User: The target is the curli assembly protein CsgC from Alcaligenaceae: MEAAGINGRNMMNADSDIQVWLERLGQAQPAVIVPYVRSASAHQLRYKLKATKAGPNGRSVIGQGGNLQVVAGQSAPLGKMTITYGPEDDCQVDVILYETGQEYARFEFECPPNGS
The starting design is an antibody Fv: VH: QVQLVQSGAEVKKPGASVKVSCKASGYIAYIEFIHWVRQAPGQGLEWMGEIHIRRGYTNYNEKFKSRVTMTRDTSTSTVYMELSSLRSEDTAVYYCARSAGLLGFDLWGQGTTVTVSS VL: DIQMTQSPSSLSASVGDRVTITCRASQGVDIFLAWYQQKPGKAPKLLIYSADSLATGVPSRFSGSGSGTDFTFTISSLQPEDIATYYCQQSYSTSITFGQGTKLEIK

The two are predicted to dock like this:
């Protein structure tokens, strides 16, 4: 599935050549959210993902981690996050990328809007 | 640069209430919580509750739920924690702290000493 | 509530020693485990977040590992400025809890 990306990049590392964005796969509930990575350069990365939902009954979190080889010029998915959130919730995805044991870049996104 | 600056020390009698402020300066994440953590003399850290800055939603530690109220004023970037029906065991340093994104409590206020004495 | 139990409650070590502190959660907390350092009269300082990620500006001699219920915090070569009380903290559940603390002293 080729999904439209969501660019909510609040990047804390302006020197990174890496691009990260979110895609929501389909319109169904629960939402399936996938972060993607692309760079002009090859990278061997470790990543951590967190989705946070905050609503009237408090917050909940989902976390994932993994390793990824980025091929120059190719997009790669980091992982799938399945999460349910409604109109009264705020929902945020955080991505931290590591290279050689050091933080390389970090990104913060609002979750994609629910389908209507 | 983000800082959390708390109101000054308080001395209260049993049965009174105390309201502590925590003013943020700097950047705000999309989802940001201010937490209140207290520490009685010689004791560990005790989480009291959190407030969602954007929406004002609160979530309290059940131990304090009947006595604590957290509010915020977005126009002044200030969060308040009010603890009522004070007892001597509420004597502690009260910290506000921020959590945002993947980070733990990465920013802490300087602490507010509240002394409850007869 | 998820209880966080640290071991040991206190320890004494020499400069240059490898120091290890453990934290056990009563229920699984995934990777949502942080470590804090607190010196007397000061607010806690975040050292490790997400079980094993070093906070900005924290020396590389500090590290963390683990997931689920069993977590380890390590100082690879103890320095005099590392005298403090160390706390673990879970943020998996809506009711956040800290470990009871580990007081570290230099011999």
How does it sit?

Model: It lies across the target's strands. Heavy CDR-H1 and CDR-H2 gather around target Asp90 and Gln92, CDR-H3 meets target Lys50 and Ile96, and the light chain covers target Lys48, Val61 and Tyr98. Both chains reach target Arg59.

All structures and effects on binding here are model predictions, untested by any assay. Numbering is sequential along each chain. Antibody residues are marked heavy or light, and unmarked ones are the target's.

User: What does light S91D do?

Model: Light Ser91, in CDR-L3, hydrogen-bonds to Arg59 through its backbone. With aspartate, predicted affinity is far higher, and this becomes the running best. The backbone bond stays, and new bonds appear from heavy Arg55 to the target backbone and from light Tyr49 to Glu103. A negative charge near Arg59 probably helps, although this pose shows no salt bridge between them.

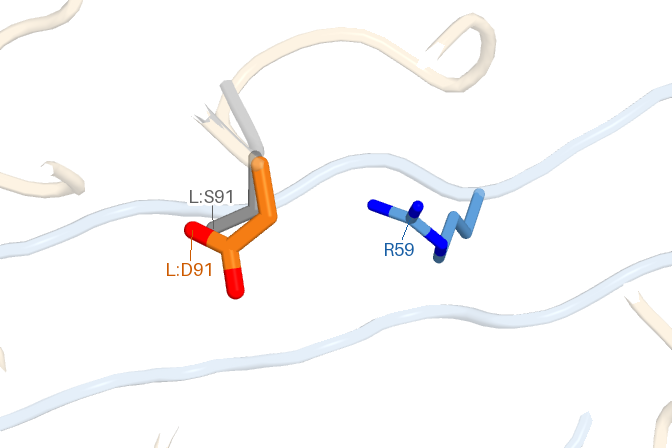
Light S91D beside Arg59, with the old side chain gray, the new one orange and target residues blue. These views use one predicted model apiece and draw its polar contacts as dashes; some don't hold up in repeat predictions, and the text doesn't count them.

User: And heavy I31N?

Model: Heavy Ile31, in CDR-H1, rests against Thr52, Ala54, Asp90, Cys91 and Gln92. The design scores far below the running best. Asparagine reaches only Gln92, and a hydrogen bond there seems a poor trade for the isoleucine's broad nonpolar fit.

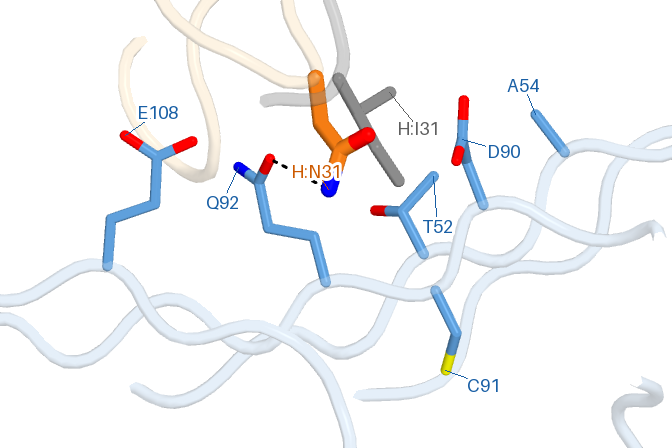
Heavy I31N with Thr52, Ala54, Asp90, Cys91 and Gln92.

User: What about heavy Y57W with light D30S?

Model: Heavy Tyr57, in CDR-H2, lies on Gly55 and Pro56 and bonds to the Glu88 backbone, while light Asp30 only grazes Gly63. The pair ranks better, and both mutations carry forward. Tryptophan gives up the bond but also covers Ala54 and Asp90; the serine stays peripheral. The wider ring may explain the gain, but neither mutation appears alone.

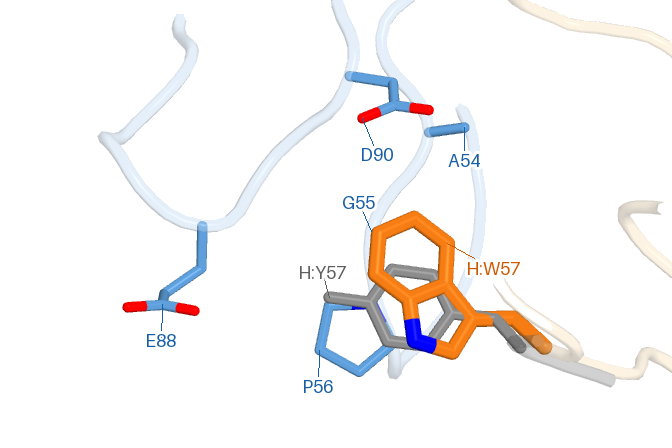
Heavy Y57W with Ala54, Gly55, Pro56, Glu88 and Asp90.

User: How about heavy H52Y and L103S, with light Y92L and I96V?

Model: Heavy His52 bonds to Asp90, heavy Leu103 leans on Arg106, light Tyr92 meets Val61, and light Ile96 skims Arg59. Predicted affinity is about level, so the running best stands. The tyrosine keeps the bond and adds packing on Ala54 and Asp90, the serine loses contact, and the light replacements touch what their predecessors did. Gains and losses may cancel.

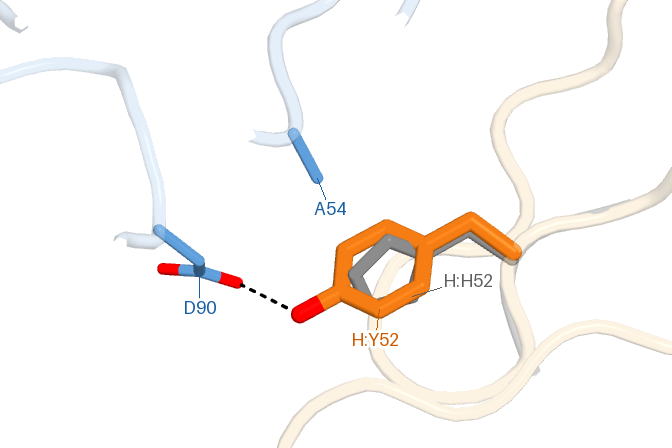
Heavy H52Y beside Ala54 and Asp90.

User: And heavy I31L together with heavy R55Q?

Model: Heavy Ile31 sits against Thr52 and the stretch from Asp90 to Gln92; heavy Arg55 forms a salt bridge with Asp90 and bonds to the Glu88 backbone. This design ranks far worse. Leucine loses Cys91 and the backbone bond to Gln92, and glutamine hardly reaches Asp90. The altered shape, the missing charge or both could be responsible.

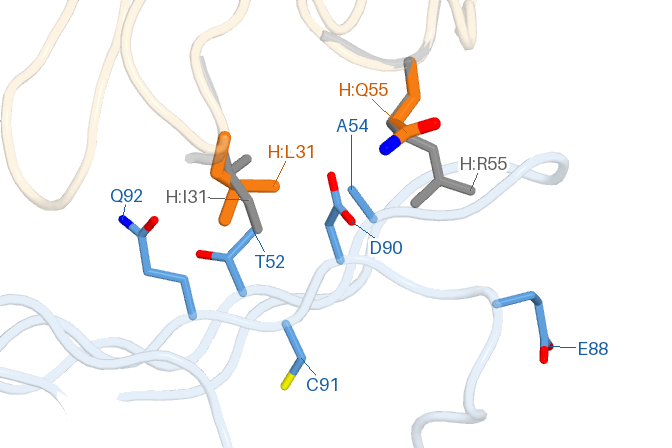
Heavy I31L and R55Q with Thr52, Glu88, Asp90, Cys91 and Gln92.

User: What happens with heavy G101T and light Y49N?

Model: Heavy Gly101, in CDR-H3, makes a backbone bond to Lys50. Light Tyr49, a framework residue, lies against Ile96 and bonds to Tyr98. Predicted affinity is far lower. Threonine bonds to Asp94 in place of Lys50, and asparagine merely brushes Lys48. The loop may have little room for a side chain, and the small amide probably cannot replace the ring.

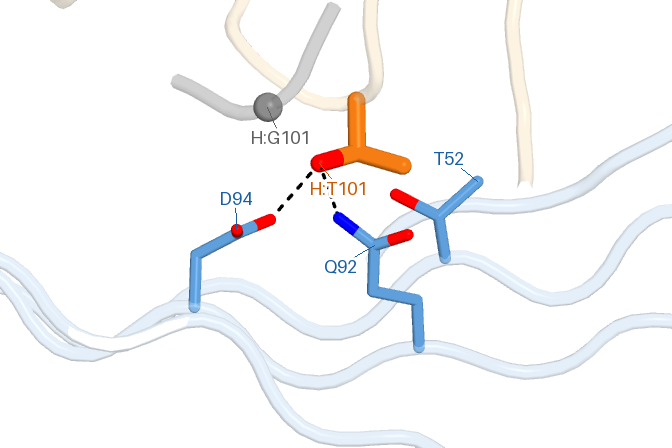
Heavy G101T near Thr52, Gln92 and Asp94.

User: Next is heavy Y30R, with light Y49M, S93T and I96P.

Model: Heavy Tyr30 spans Asp90, Gln92 and Glu110, light Tyr49 engages Ile96 and Tyr98, and light Ser93 and light Ile96 skim Arg59. The combination scores far below the running best. Arginine gains a salt bridge with Glu110 but leaves Asp90 and Gln92, while methionine loses both of its predecessor's partners. The other two remain marginal. Losing the aromatic rings likely outweighs the new charge pairing.

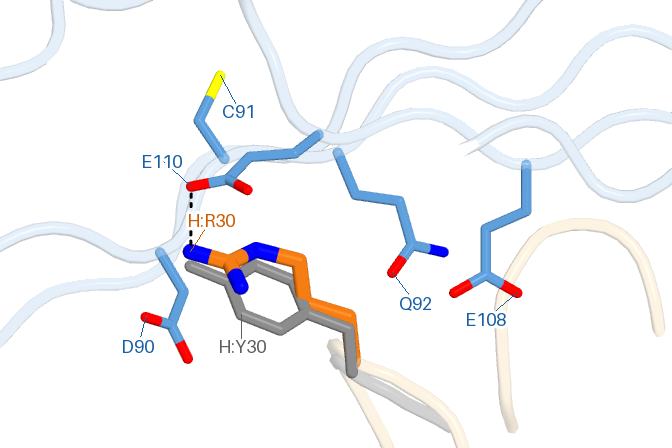
Heavy Y30R with Asp90, Gln92, Glu108 and Glu110.

User: And heavy I31V, with light Y49N, S53R and I96P?

Model: Heavy Ile31 nestles by Thr52 and Cys91, light Tyr49 and light Ser53 both bond to Tyr98, the serine also bonds to Lys48, and light Ile96 is at the fringe of Arg59. The result ranks far worse, and its placement is too uncertain to read contacts from. Arginine beside Lys48 could be repelled, but that is conjecture.

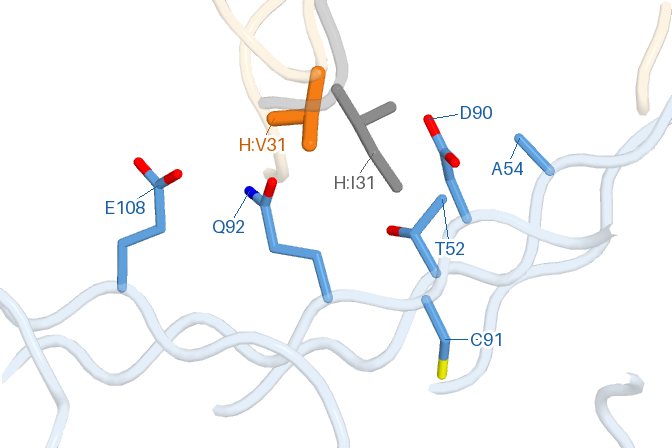
Heavy I31V laid onto the earlier design's pose, with Thr52, Asp90, Cys91 and Gln92.

User: What about heavy Y30K and I31T?

Model: Between them, heavy Tyr30 and heavy Ile31 cover Thr52, Asp90, Cys91, Gln92 and Glu110. Predicted affinity is far lower, and no reliable pose emerges. Swapping a ring and a nonpolar branch for polar side chains plausibly removes too much packing.

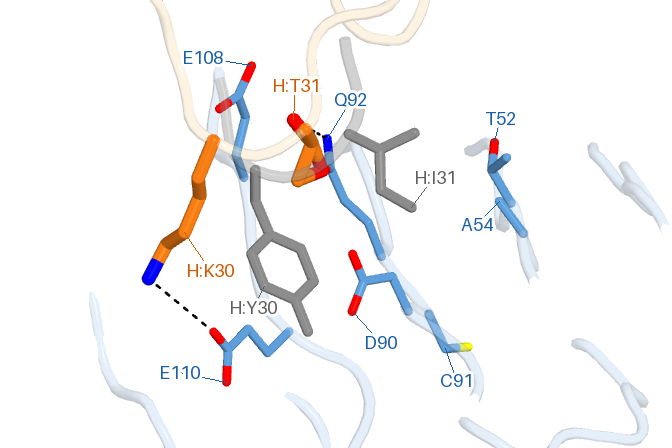
Heavy I31T and Y30K with Thr52, Asp90, Cys91, Gln92 and Glu110.

User: How do heavy Y27F and L103F fare with light S30R and S53V?

Model: Heavy Tyr27 grazes Arg9, heavy Leu103 rests on Arg106, light Ser30 grazes Gly63, and light Ser53 bonds to Lys48 and Tyr98. Together the mutations score far below the running best. Heavy Phe27 makes no lasting contact, heavy Phe103 moves onto Lys50 and Ile96, and light Arg30 stays marginal. Valine still touches Tyr98 but has no hydroxyl for either bond, which is one likely cost.

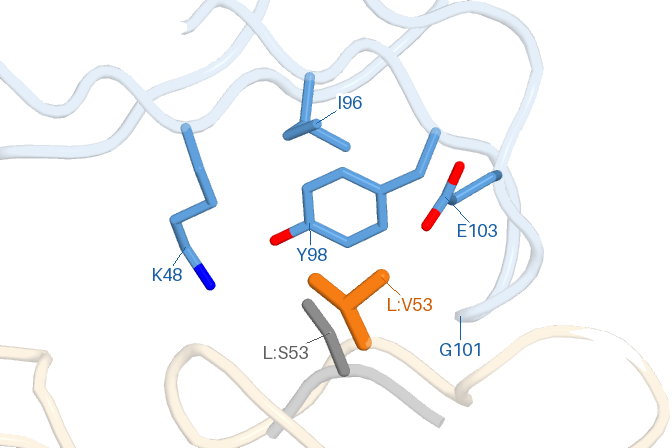
Light S53V with Lys48, Ile96 and Tyr98.

User: And heavy A29S, H52Y and L103H, with light S95P?

Model: Heavy Ala29 barely reaches Glu108, heavy His52 bonds to Asp90, heavy Leu103 touches Arg106, and light Ser95 has no stable contact. Predicted affinity is higher, and all four join the running best. The serine bonds to Glu108, the tyrosine adds packing on Ala54 and Asp90, and the histidine meets Ile96 while bonding to Glu103 and Arg106. Proline stays off the target, and light Asp91 now forms a salt bridge with Arg59. The added polar partners probably help, though no single mutation can be credited.

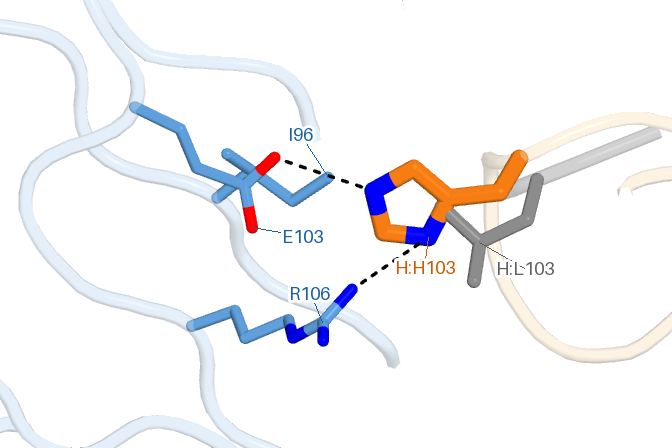
Heavy L103H with Ile96, Glu103 and Arg106.

User: What about heavy Y30N, Y52E and R55F, with light Y49R?

Model: Heavy Tyr30, heavy Tyr52 and heavy Arg55 all engage Asp90, and light Tyr49 contacts Ile96, Tyr98 and Glu103. This set ranks far worse. Asparagine touches only Glu108, and phenylalanine meets Asp90 without a salt bridge. Glutamate lands near Asp90 and arginine near Arg106, so repulsion between like charges probably adds to the loss.

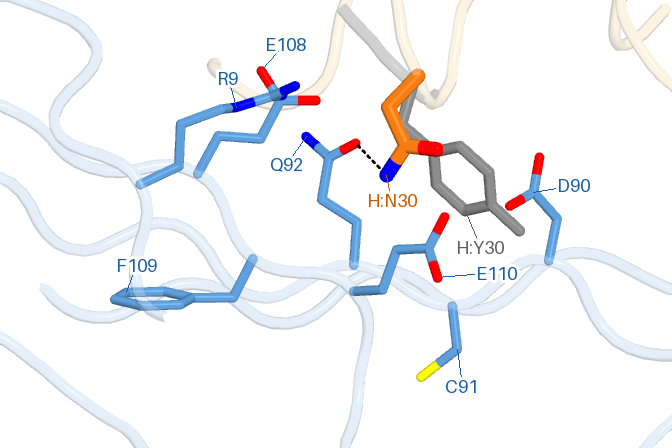
Heavy Y30N with Asp90, Gln92, Glu108 and Glu110.

User: And light Y49W alone?

Model: Light Tyr49 lies against Ile96 and Tyr98 and bonds to Tyr98 and Glu103. Tryptophan scores below the running best. It keeps only Ile96, and heavy His103 also loses Ile96 and Glu103. An aromatic ring is apparently not enough; tyrosine's hydroxyl and narrower shape seem to matter.

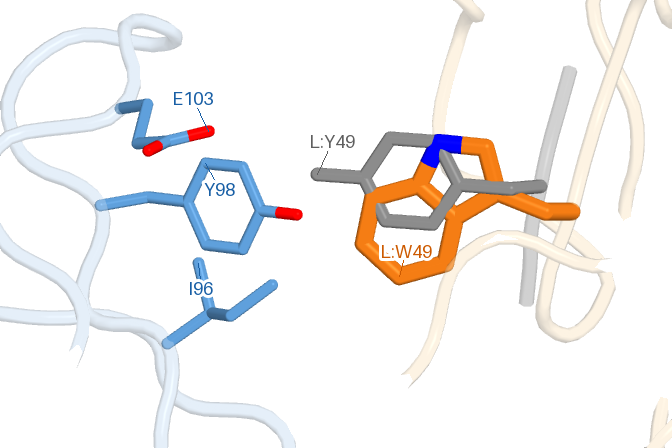
Light Y49W with Ile96, Tyr98 and Glu103.

User: What do heavy W57I and light S50K do?

Model: Heavy Trp57 covers Gly55 and Pro56, and light Ser50 sits against Lys48 with a backbone bond to it. Predicted affinity is far lower, with no trustworthy pose. Isoleucine lacks the flat ring, and lysine would add positive charge beside Lys48; either might be to blame.

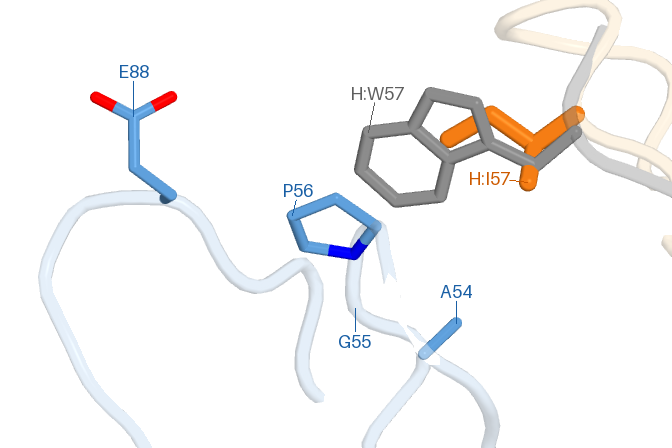
Heavy W57I laid onto the earlier design's pose, with Ala54, Gly55, Pro56 and Glu88.

User: How about heavy W57A, N59Y and L102E, with light Y92V?

Model: Heavy Trp57 covers Gly55 and Pro56, heavy Asn59 skims Gly58, and light Tyr92 meets Val61. Heavy Leu102 lies across Lys48, Leu49, Lys50, Asp94 and Ile96. The design ranks far worse. Alanine loses contact, valine nearly does, and glutamate leaves Lys48 and Leu49 while staying beside acidic Asp94. The new tyrosine reaches Gly55, Gly58 and Arg59, but apparently cannot offset the lost packing.

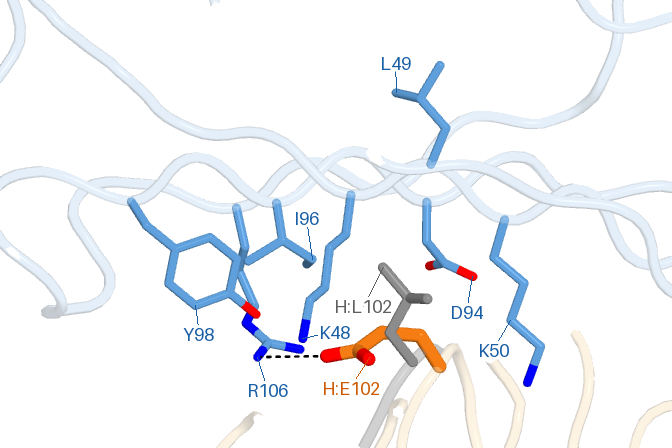
Heavy L102E with Lys48, Leu49, Lys50, Asp94 and Ile96.

User: And heavy F33G with light F32R?

Model: Heavy Phe33 presses on Arg59, and light Phe32 on Lys50, Val61, Ile62 and Gly63. The pair scores far below the running best, and the model cannot place it with confidence. Both rings are gone and arginine would face Lys50, so lost packing and repulsion are both plausible.

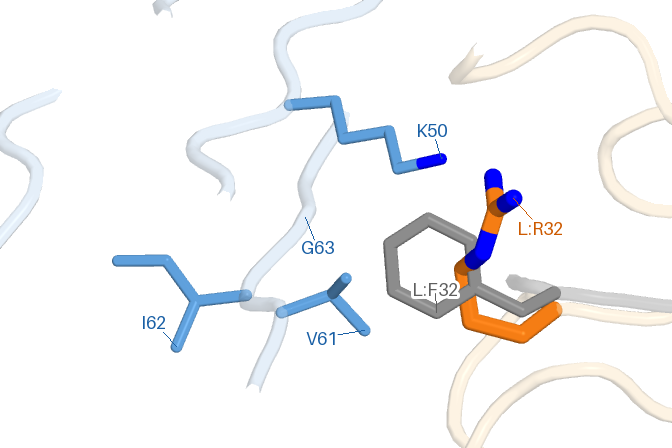
Light F32R laid onto the earlier design's pose, with Lys50, Val61, Ile62 and Gly63.

User: Which design is best overall?

Model: The one carrying heavy A29S, H52Y, Y57W and L103H with light D30S, S91D and S95P. Its predicted affinity is far higher than the starting design's, and its modelled interface is confident.

Its sequence is: VH: QVQLVQSGAEVKKPGASVKVSCKASGYISYIEFIHWVRQAPGQGLEWMGEIYIRRGWTNYNEKFKSRVTMTRDTSTSTVYMELSSLRSEDTAVYYCARSAGLHGFDLWGQGTTVTVSS VL: DIQMTQSPSSLSASVGDRVTITCRASQGVSIFLAWYQQKPGKAPKLLIYSADSLATGVPSRFSGSGSGTDFTFTISSLQPEDIATYYCQQDYSTPITFGQGTKLEIK

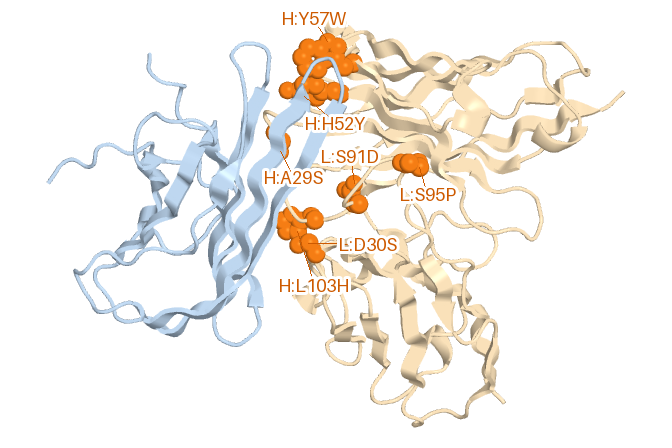
The final complex, with the target pale blue, the binder pale orange and side chains that differ from the start as orange spheres.

User: So what does this target want from a binder?

Model: Judging by single mutations, the predictions favor aspartate at light 91 near Arg59, isoleucine at heavy 31 against Thr52 and Cys91, and tyrosine at light 49, packing on Ile96 and bonding to Tyr98 and Glu103.

The combined mutations support the rest less directly. Asp90 appears to suit tyrosines at heavy 30 and 52 and arginine at heavy 55. The predictions also favor a broad ring at heavy 57 over Gly55 and Pro56, phenylalanines at heavy 33 and light 32, and glycine, leucine and histidine at heavy 101 to 103. Small serines fit at light 50 and 53 by Lys48, and at heavy 29 by Glu108.

They disfavor trading close-fitting rings or nonpolar side chains for small or charged ones, even when a new bond appears. They also suggest keeping acids away from Asp90 and Asp94, and positive charges away from Lys48, Lys50 and Arg106.